A phenylalanine on a β-strand lay at the heart of this binding site, with acidic residues nearby on its own strand and on an adjacent helix. It belonged to a DUF5659 domain-containing protein from Bacillales, and the binder was a 122-residue nanobody.

Target sequence, possibly one domain of the protein: MKEHDHFLIEKDQIDELLNDGFSIGGVSENLEGTFVRFQKEAETFTLHLESPDARKYFAFLLKQRAASASSESLS

Starting nanobody: QVQLAESGGGLVQAGGSLRLSCAASGRTSNINYIGWFRQAPGKERDFVAGIDILVDATYYADSVKGRFTITRDNYKNTLYLQMDSLKPEDTAVYYCKGYVTDDYTGGLVKVWGQGTLVTVSS

The two are predicted to dock like this:
């Protein structure tokens, strides 16, 4: 599988879980990649993001969420 | 492709026990998550218990902790739900659910079983 195709697949998996109502419950990173725990109430499911661009996409999503939360708090 | 088939439902007295089975068939090595949901009459499907296969962790809804046990037999590709100390509020159709990676597209596919009815009488 080519690196670009791998990124698109992992991005789609992230987007699918978010669209299905999951939220991000936790993140861990190591040399094997980024492990993201998705949570919908007690239901918990972990994705393993291996591609560099999918890890960057996920990092962008986290920053976007943190920025939104800070803005709402200051309002 | 993965197919899920539930069995083991029935009528049981409060305080009794029942074991549900969910048989998985097809490309079962592609199952990344598997678990149990239930739907009481007139209500939405609620999470009961699940196994996050990647990290080998089990999770339970608060309402069933200590009473229900989820296990999986990798050789038989079967998920079990042991239900002890059953209460009338446990009455529901129980569904098996999976998240499966498609080998050809790589996409994540959600799969449900047909459901099995559990009735707990007082």
């Amino acid at each position: 599988m080519k690196e670009h195709d791998h990124f698109l697949i992992e991005k789609d998996q992230i987007d699918e879980l978010l669209n299905d109502g999951f939220s991000i419950g936790g993140v861990s990173e190591n040399l094997e990649g980024t492990f993201v725990r998705f949570q919908k109430e007690a239901e918990t499911f972990t994705l393993h993001l291996e591609s560099p661009d999918a890890r960057k996409y996920f990092a962008f999503l986290l920053k976007q969420r943190a920025a939104s939360a800070s803005s709402e708090s200051l309002s | 492709q993965v197919q899920l088939a539930e069995s083991g439902g029935g009528l049981v007295q409060a305080g009794g026990s029942l074991r549900l089975s969910c048989a998985a068939s097809g490309r079962t090595s592609n199952i990344n998550y598997i678990g149990w949901f239930r739907q009481a009459p007139g209500k939405e499907r609620d999470f009961v218990a699940g196994i996050d296969i990647l990290v080998d962790a089990t999770y339970y809804a608060d309402s069933v902790k200590g009473r229900f046990t989820i296990t999986r037999d990798n050789y038989k590709n079967t998920l079990y739900l042991q239900m002890d100390s059953l209460k009338p509020e446990d009455t529901a159709v129980y569904y098996c659910k999976g998240y499966v990676t498609d080998d050809y597209t790589g996409g994540l596919v959600k799969v449900w079983g047909q459901g099995t009815l559990v009735t707990v009488s007082s």

Each chain was numbered sequentially, without an antibody numbering scheme. All structures and effects described here were computed predictions, and none was measured.

In the starting model, the nanobody's CDR1 and CDR3 converged on that phenylalanine, F45. CDR2 followed the target strand from T44 to H48, while CDR3 reached the helix bearing Q13, L17 and D20. Each trial was compared with the working design, the best one found up to that point. Substitutions always refer to the nanobody.

## Trial 1: D52N

D52 in CDR2 lay against the target's F45 and T46, hydrogen-bonding to both the side chain and backbone of T46. Replacing it with asparagine caused a large predicted loss, and no reliable pose emerged. Asparagine keeps the size but exchanges a charged oxygen for an amide group, which suggested that T46 needed the carboxylate's hydrogen-bond acceptors.

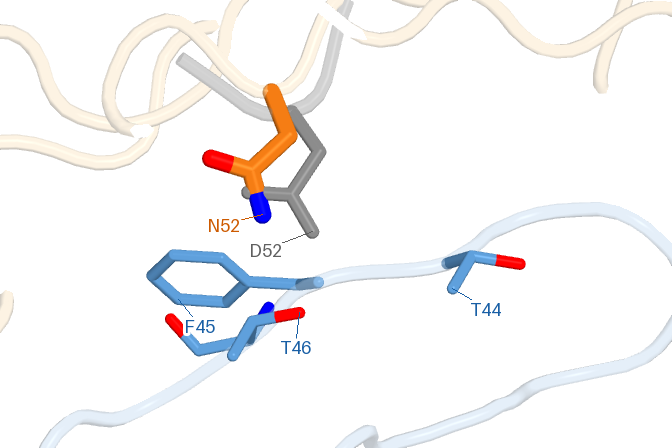
D52N overlaid on the earlier pose near T44, F45 and T46, with the old side chain gray, the new one orange and target residues blue. Each close-up shows one of several predicted models, with close polar atoms joined by dashes; the discussion ignores those that don't recur across predictions.

## Trial 2: Y33V+Y99L+T101E

Y33 in CDR1 contacted the target's F45 and hydrogen-bonded to E43. In CDR3, Y99 covered L17, F22 and F45 and hydrogen-bonded to D20, while T101 grazed Q13. The variant underperformed badly in silico and could not be placed with confidence. Removing both hydroxyls and adding an acid near an acidic surface may have hurt, but the effects were inseparable.

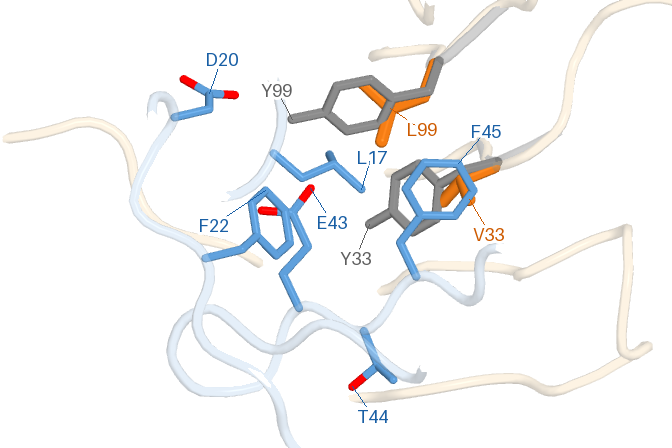
Y99L and Y33V overlaid on the earlier pose near L17, D20, E43 and F45.

## Trial 3: Y33A+Y99R+G107S

The same tyrosines, which bonded to the target's E43 and D20, changed along with G107, a CDR3 residue that only brushed Q13. This combination brought a predicted gain and became the working design.

A33 kept the F45 contact but gave up E43. R99 still lay across L17, F22 and F45 and now formed a salt bridge with D20. S107 hydrogen-bonded to D12, and the nanobody's K110 added packing to its salt bridge with D20. Arginine plausibly suited a hydrophobic patch with an acidic rim, offering a long hydrocarbon stem and a positive tip, though its contribution was not isolated.

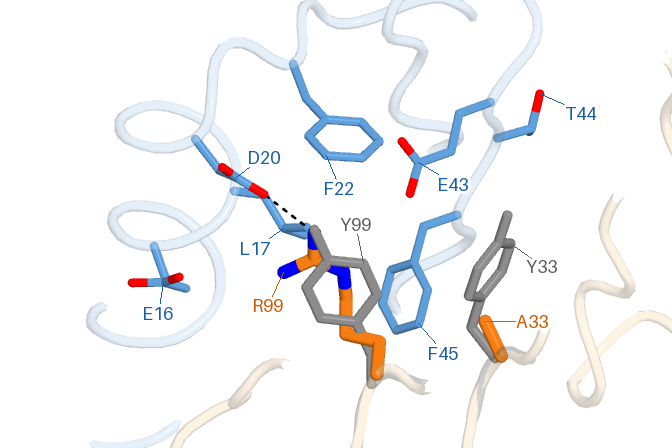
Y99R and Y33A among target residues L17, D20, F22, E43 and F45.

## Trial 4: Y59D+R99W+S107D

Y59 in CDR2 rested on the target's T44, R99 paired with D20, and S107 bonded to D12. Changing all three was computed to be strongly unfavorable, leaving no dependable pose. Losing a positive charge and adding two negative ones probably suited this acidic site poorly.

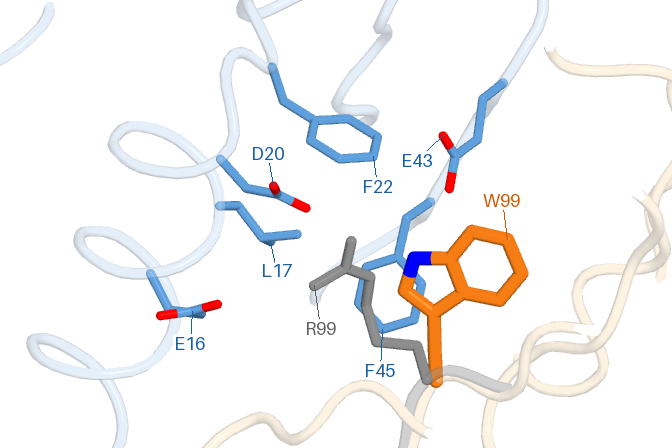
R99W overlaid on the earlier pose near L17, D20, F22 and F45.

## Trial 5: D52E

Here D52, the partner of the target's T46, was lengthened by one methylene. The result was a far poorer predicted binder with no trustworthy pose. Charge alone was apparently insufficient: together with D52N, this implied a need for a carboxylate at aspartate's reach.

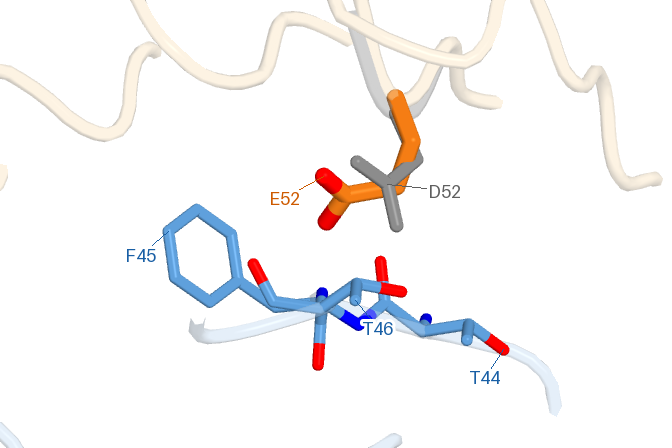
D52E overlaid on the earlier pose near T44, F45 and T46.

## Trial 6: S107G

S107, hydrogen-bonded to the target's D12, reverted to glycine. Predicted binding was essentially unchanged, and the working design kept serine. Glycine merely skimmed Q13, so the D12 bond seemed dispensable. The gain in trial 3 therefore probably came from Y33A, Y99R or both.

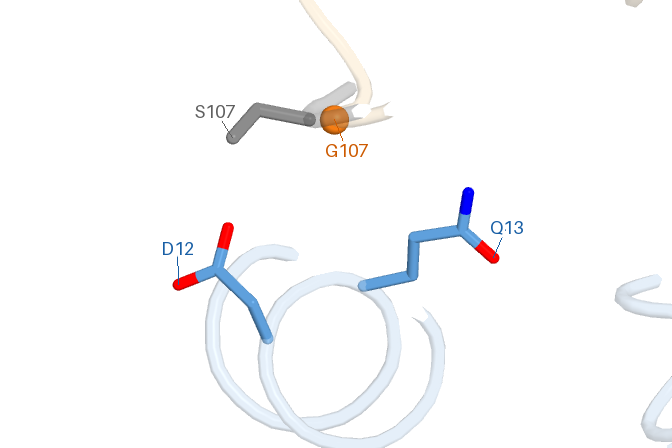
S107G beside the target's D12 and Q13.

## Trial 7: L108Y

L108 in CDR3 nestled among the target's Q13, L17 and F45. Tyrosine produced a large predicted loss and no credible placement. The space between helix and strand probably fitted leucine but not a longer, rigid ring with a polar tip.

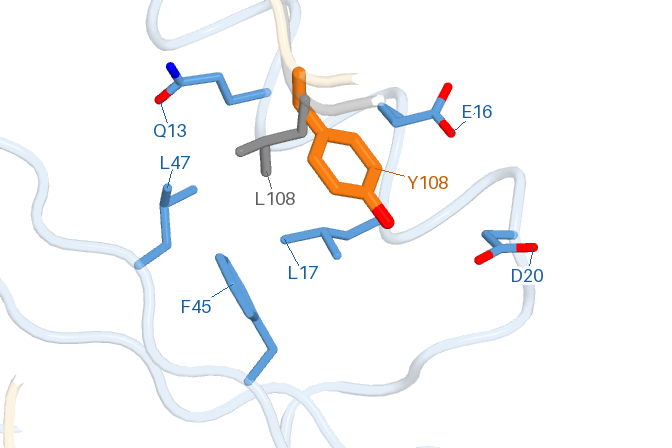
L108Y overlaid on the earlier pose near Q13, L17 and F45.

## Trial 8: D52T+K97Y+S107Y

D52 held the target's T46, K97 in CDR3 formed a salt bridge with E43, and S107 bonded to D12. The variant fell far below the working design in silico, its pose unresolved. Losing D52 could have sufficed, so the importance of K97 remained open.

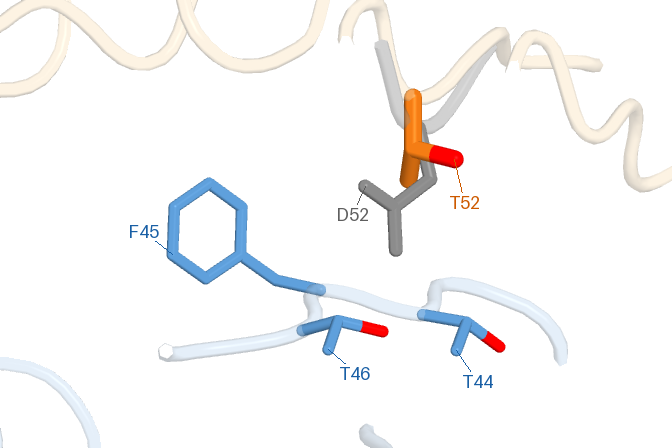
D52T overlaid on the earlier pose near T44, F45 and T46.

## Trial 9: Y59S+R99H+G106D

Y59 touched the target's T44, R99 bridged to D20, and the backbone of G106 in CDR3 hydrogen-bonded to Q13. These substitutions were computed to be highly unfavorable, and the pose became uncertain. Short, mostly neutral histidine would be a weak stand-in for arginine, and the added acid may have compounded the loss.

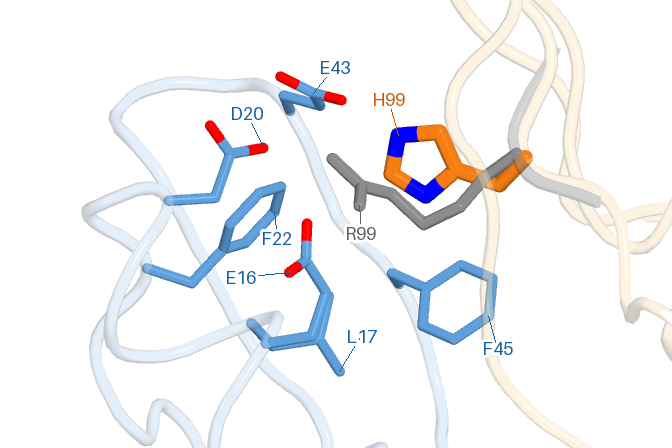
R99H overlaid on the earlier pose near L17, D20, F22 and F45.

## Trial 10: V55L

V55 in CDR2 leaned on the target's T46. Leucine made a much poorer predicted binder, with no convincing pose. Moving the branch point farther from the backbone may have crowded the strand or altered the loop carrying D52.

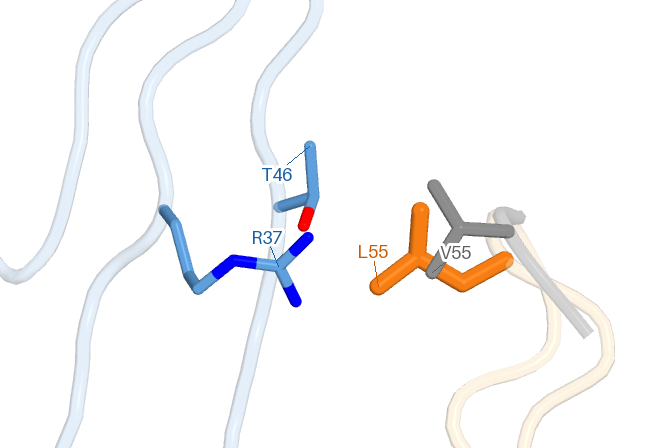
V55L near the target's R37 and T46.

## Trial 11: V55I

The same valine beside the target's T46 became isoleucine. The computed effect was neutral, and valine was retained. I55 still contacted T46, although the nanobody's D52 lost its contact with F45. Since isoleucine and leucine are isomers, the contrast pointed to shape: valine and isoleucine both branch at the β-carbon.

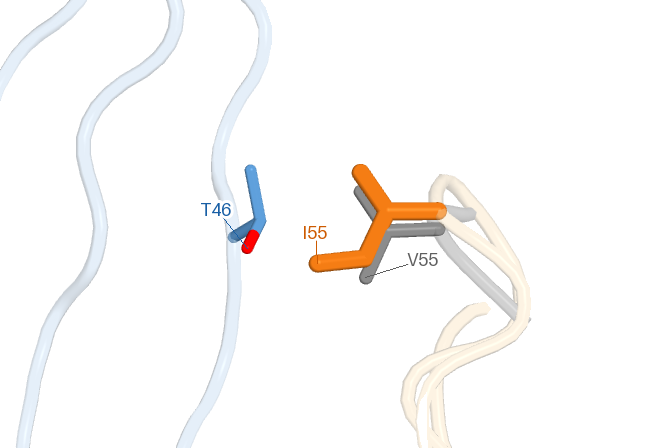
V55I beside the target's T46.

## Trial 12: N32R

N32 in CDR1 touched the target's F45. The arginine variant outperformed the working design in silico and replaced it. R32 also contacted F45, so the contacts did not clearly explain the gain. A cation beside an aromatic ring, or extra positive charge near an acidic site, may have helped. In this design the nanobody's R99 bridged to E43 as well as D20.

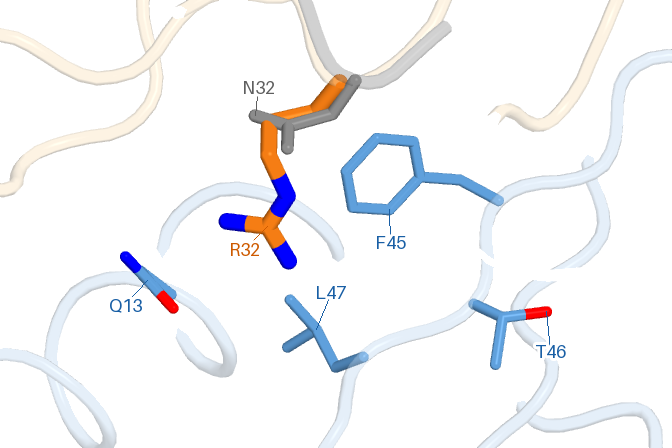
N32R near the target's Q13, F45, T46 and L47.

## Trial 13: L54R+Y59W+G106A

L54 in CDR2 spanned the target's F35, T46 and H48, Y59 met T44, and G106 bonded to Q13. The outcome was a large predicted loss.

R54 hydrogen-bonded to H48 but left F35 and T46. W59 touched R37 and T44, and A106 added I9 while keeping the Q13 bond. Lost hydrophobic packing at position 54 was one possible cause, which the new contacts did not offset.

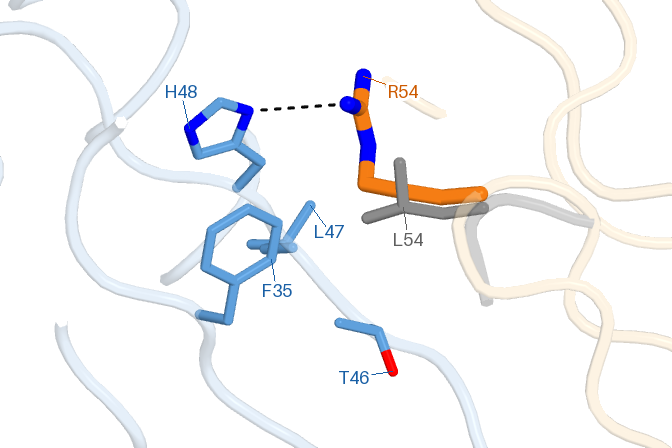
L54R near the target's F35, T46 and H48.

## Trial 14: Y59G

Y59 gave up the entire side chain that had rested on the target's T44. The variant performed about equally in silico and was not adopted. G59 made only glancing contact with A42, while the nanobody's D52 picked up T44. The tyrosine ring evidently contributed little.

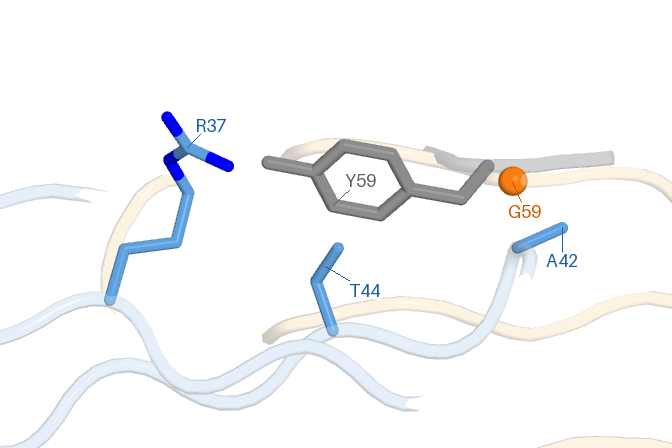
Y59G near the target's R37, A42 and T44.

## Trial 15: R99W+S107E+K110H

R99 bridged to the target's D20 and E43, S107 bonded to D12, and K110 in CDR3 also paired with D20. This variant was a far poorer predicted binder and lacked a reliable pose. Removing both positive partners of D20 while placing an acid near D12 probably undid the charge complementarity.

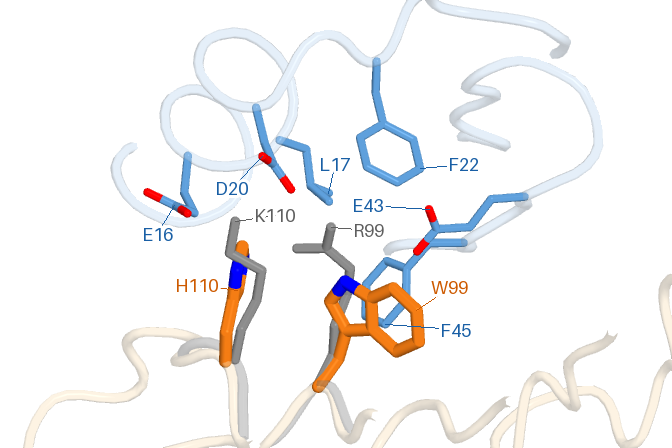
R99W and K110H overlaid on the earlier pose near E16, D20, E43 and F45.

## Trial 16: L54I+Y59W+G106A

L54 again changed from its place against the target's F35, T46 and H48, together with Y59 beside T44 and G106 beside Q13. The set was computed to be strongly unfavorable.

I54 kept F35 and T46 but lost H48. W59 contacted T44, and A106 touched I9 and preserved the Q13 bond. Leucine may have fitted best, but because trial 13 shared Y59W+G106A, that pair could equally have caused both losses.

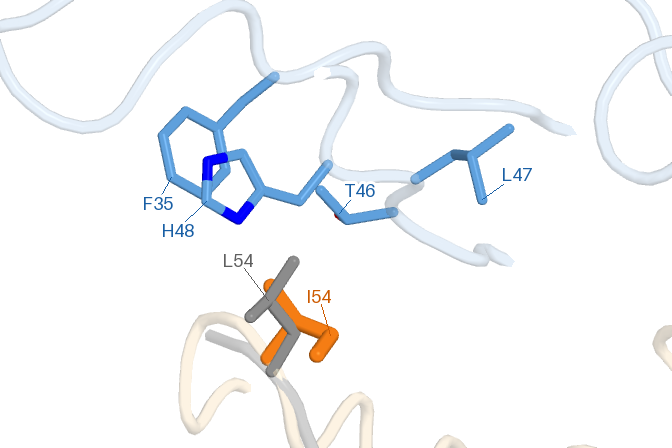
L54I near the target's F35, T46 and H48.

## Trial 17: D52Q+G106H+L108Q

D52 bonded to the target's T46 and G106 to Q13, while L108 sat against Q13, L17 and F45. A large predicted loss followed, with no well-defined pose. Positions 52 and 108 had each proved sensitive alone, and glutamine supplied neither a short carboxylate nor a nonpolar surface.

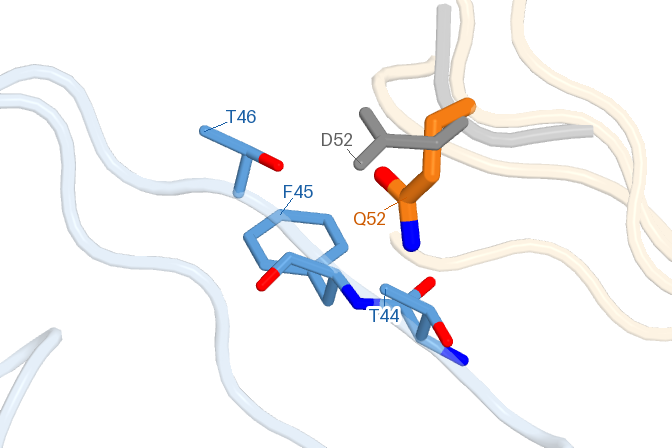
D52Q overlaid on the earlier pose near T44, F45 and T46.

## Trial 18: R32E+D52W+T105Y

R32 touched the target's F45, D52 held T46, and T105 in CDR3 lay just within reach of I9. The variant underperformed severely in silico and could not be positioned reliably. Replacing D52 with a bulky ring was a likely cause, obscuring any effect of the charge reversal at position 32.

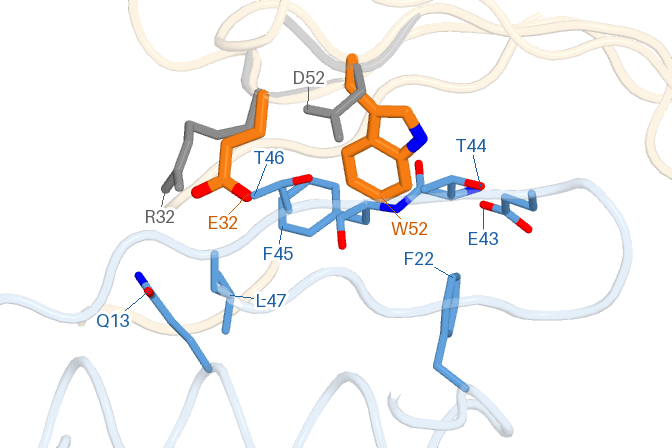
D52W and R32E overlaid on the earlier pose near E43, F45 and T46.

## Trial 19: A33N+Y59S+G106S

A33 contacted the target's F45, Y59 lay on T44, and G106 bonded to Q13. Predicted binding held about level, and the working design stood.

N33 kept F45 and hydrogen-bonded to E43 and the T44 backbone. S59 bonded to the A42 backbone, and S106 touched I9 while retaining the Q13 bond. The added hydrogen bonds brought no net benefit, perhaps because they only replaced bonds to water.

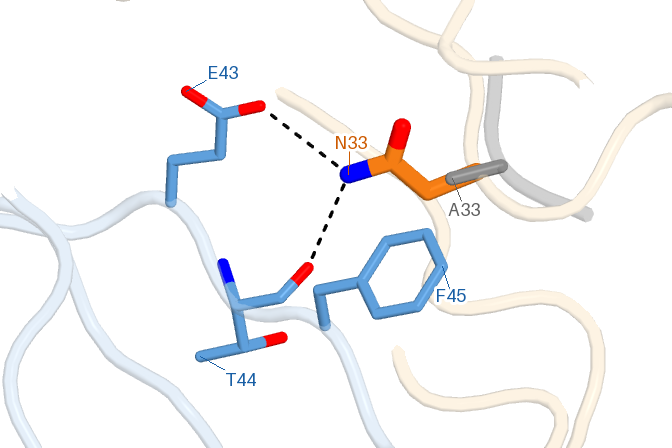
A33N beside the target's E43, T44 and F45.

## The resulting design and its site

The best design came from trial 12 and carried N32R+Y33A+Y99R+G107S. It was a far better predicted binder than the starting nanobody, with a moderately confident modelled interface.

Final nanobody: QVQLAESGGGLVQAGGSLRLSCAASGRTSNIRAIGWFRQAPGKERDFVAGIDILVDATYYADSVKGRFTITRDNYKNTLYLQMDSLKPEDTAVYYCKGRVTDDYTGSLVKVWGQGTLVTVSS

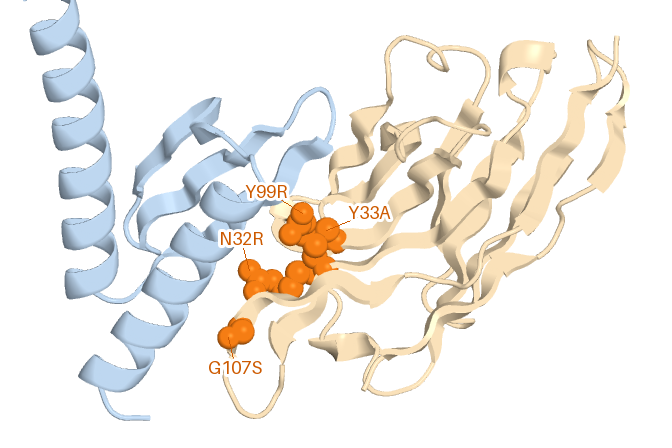
The final complex, with the target pale blue, the binder pale orange and side chains that differ from the start as orange spheres.

Along the target strand, the predictions favored aspartate at nanobody position 52 to bond with T46, and β-branched valine or isoleucine at 55. Leucine at 54 covered F35, T46 and H48, though it was never changed alone. Around F45 they favored leucine at 108, arginine at 32, and a small residue at 33 together with arginine at 99. R99, K97 and K110 met the target's D20 and E43 with positive charge, although their individual contributions were not isolated, and framework residues F37 and F47 also lay against E43. Positions 59 and 107 tolerated glycine.

The predictions argued against replacing D52, even conservatively, and against leucine at 55 or tyrosine at 108. Combinations that removed positive charge or added acids also fared poorly, as did those pairing tryptophan at 59 with alanine at 106. Overall, the modelled site preferred closely fitted side chains along its strand and positive charge at its acidic rim.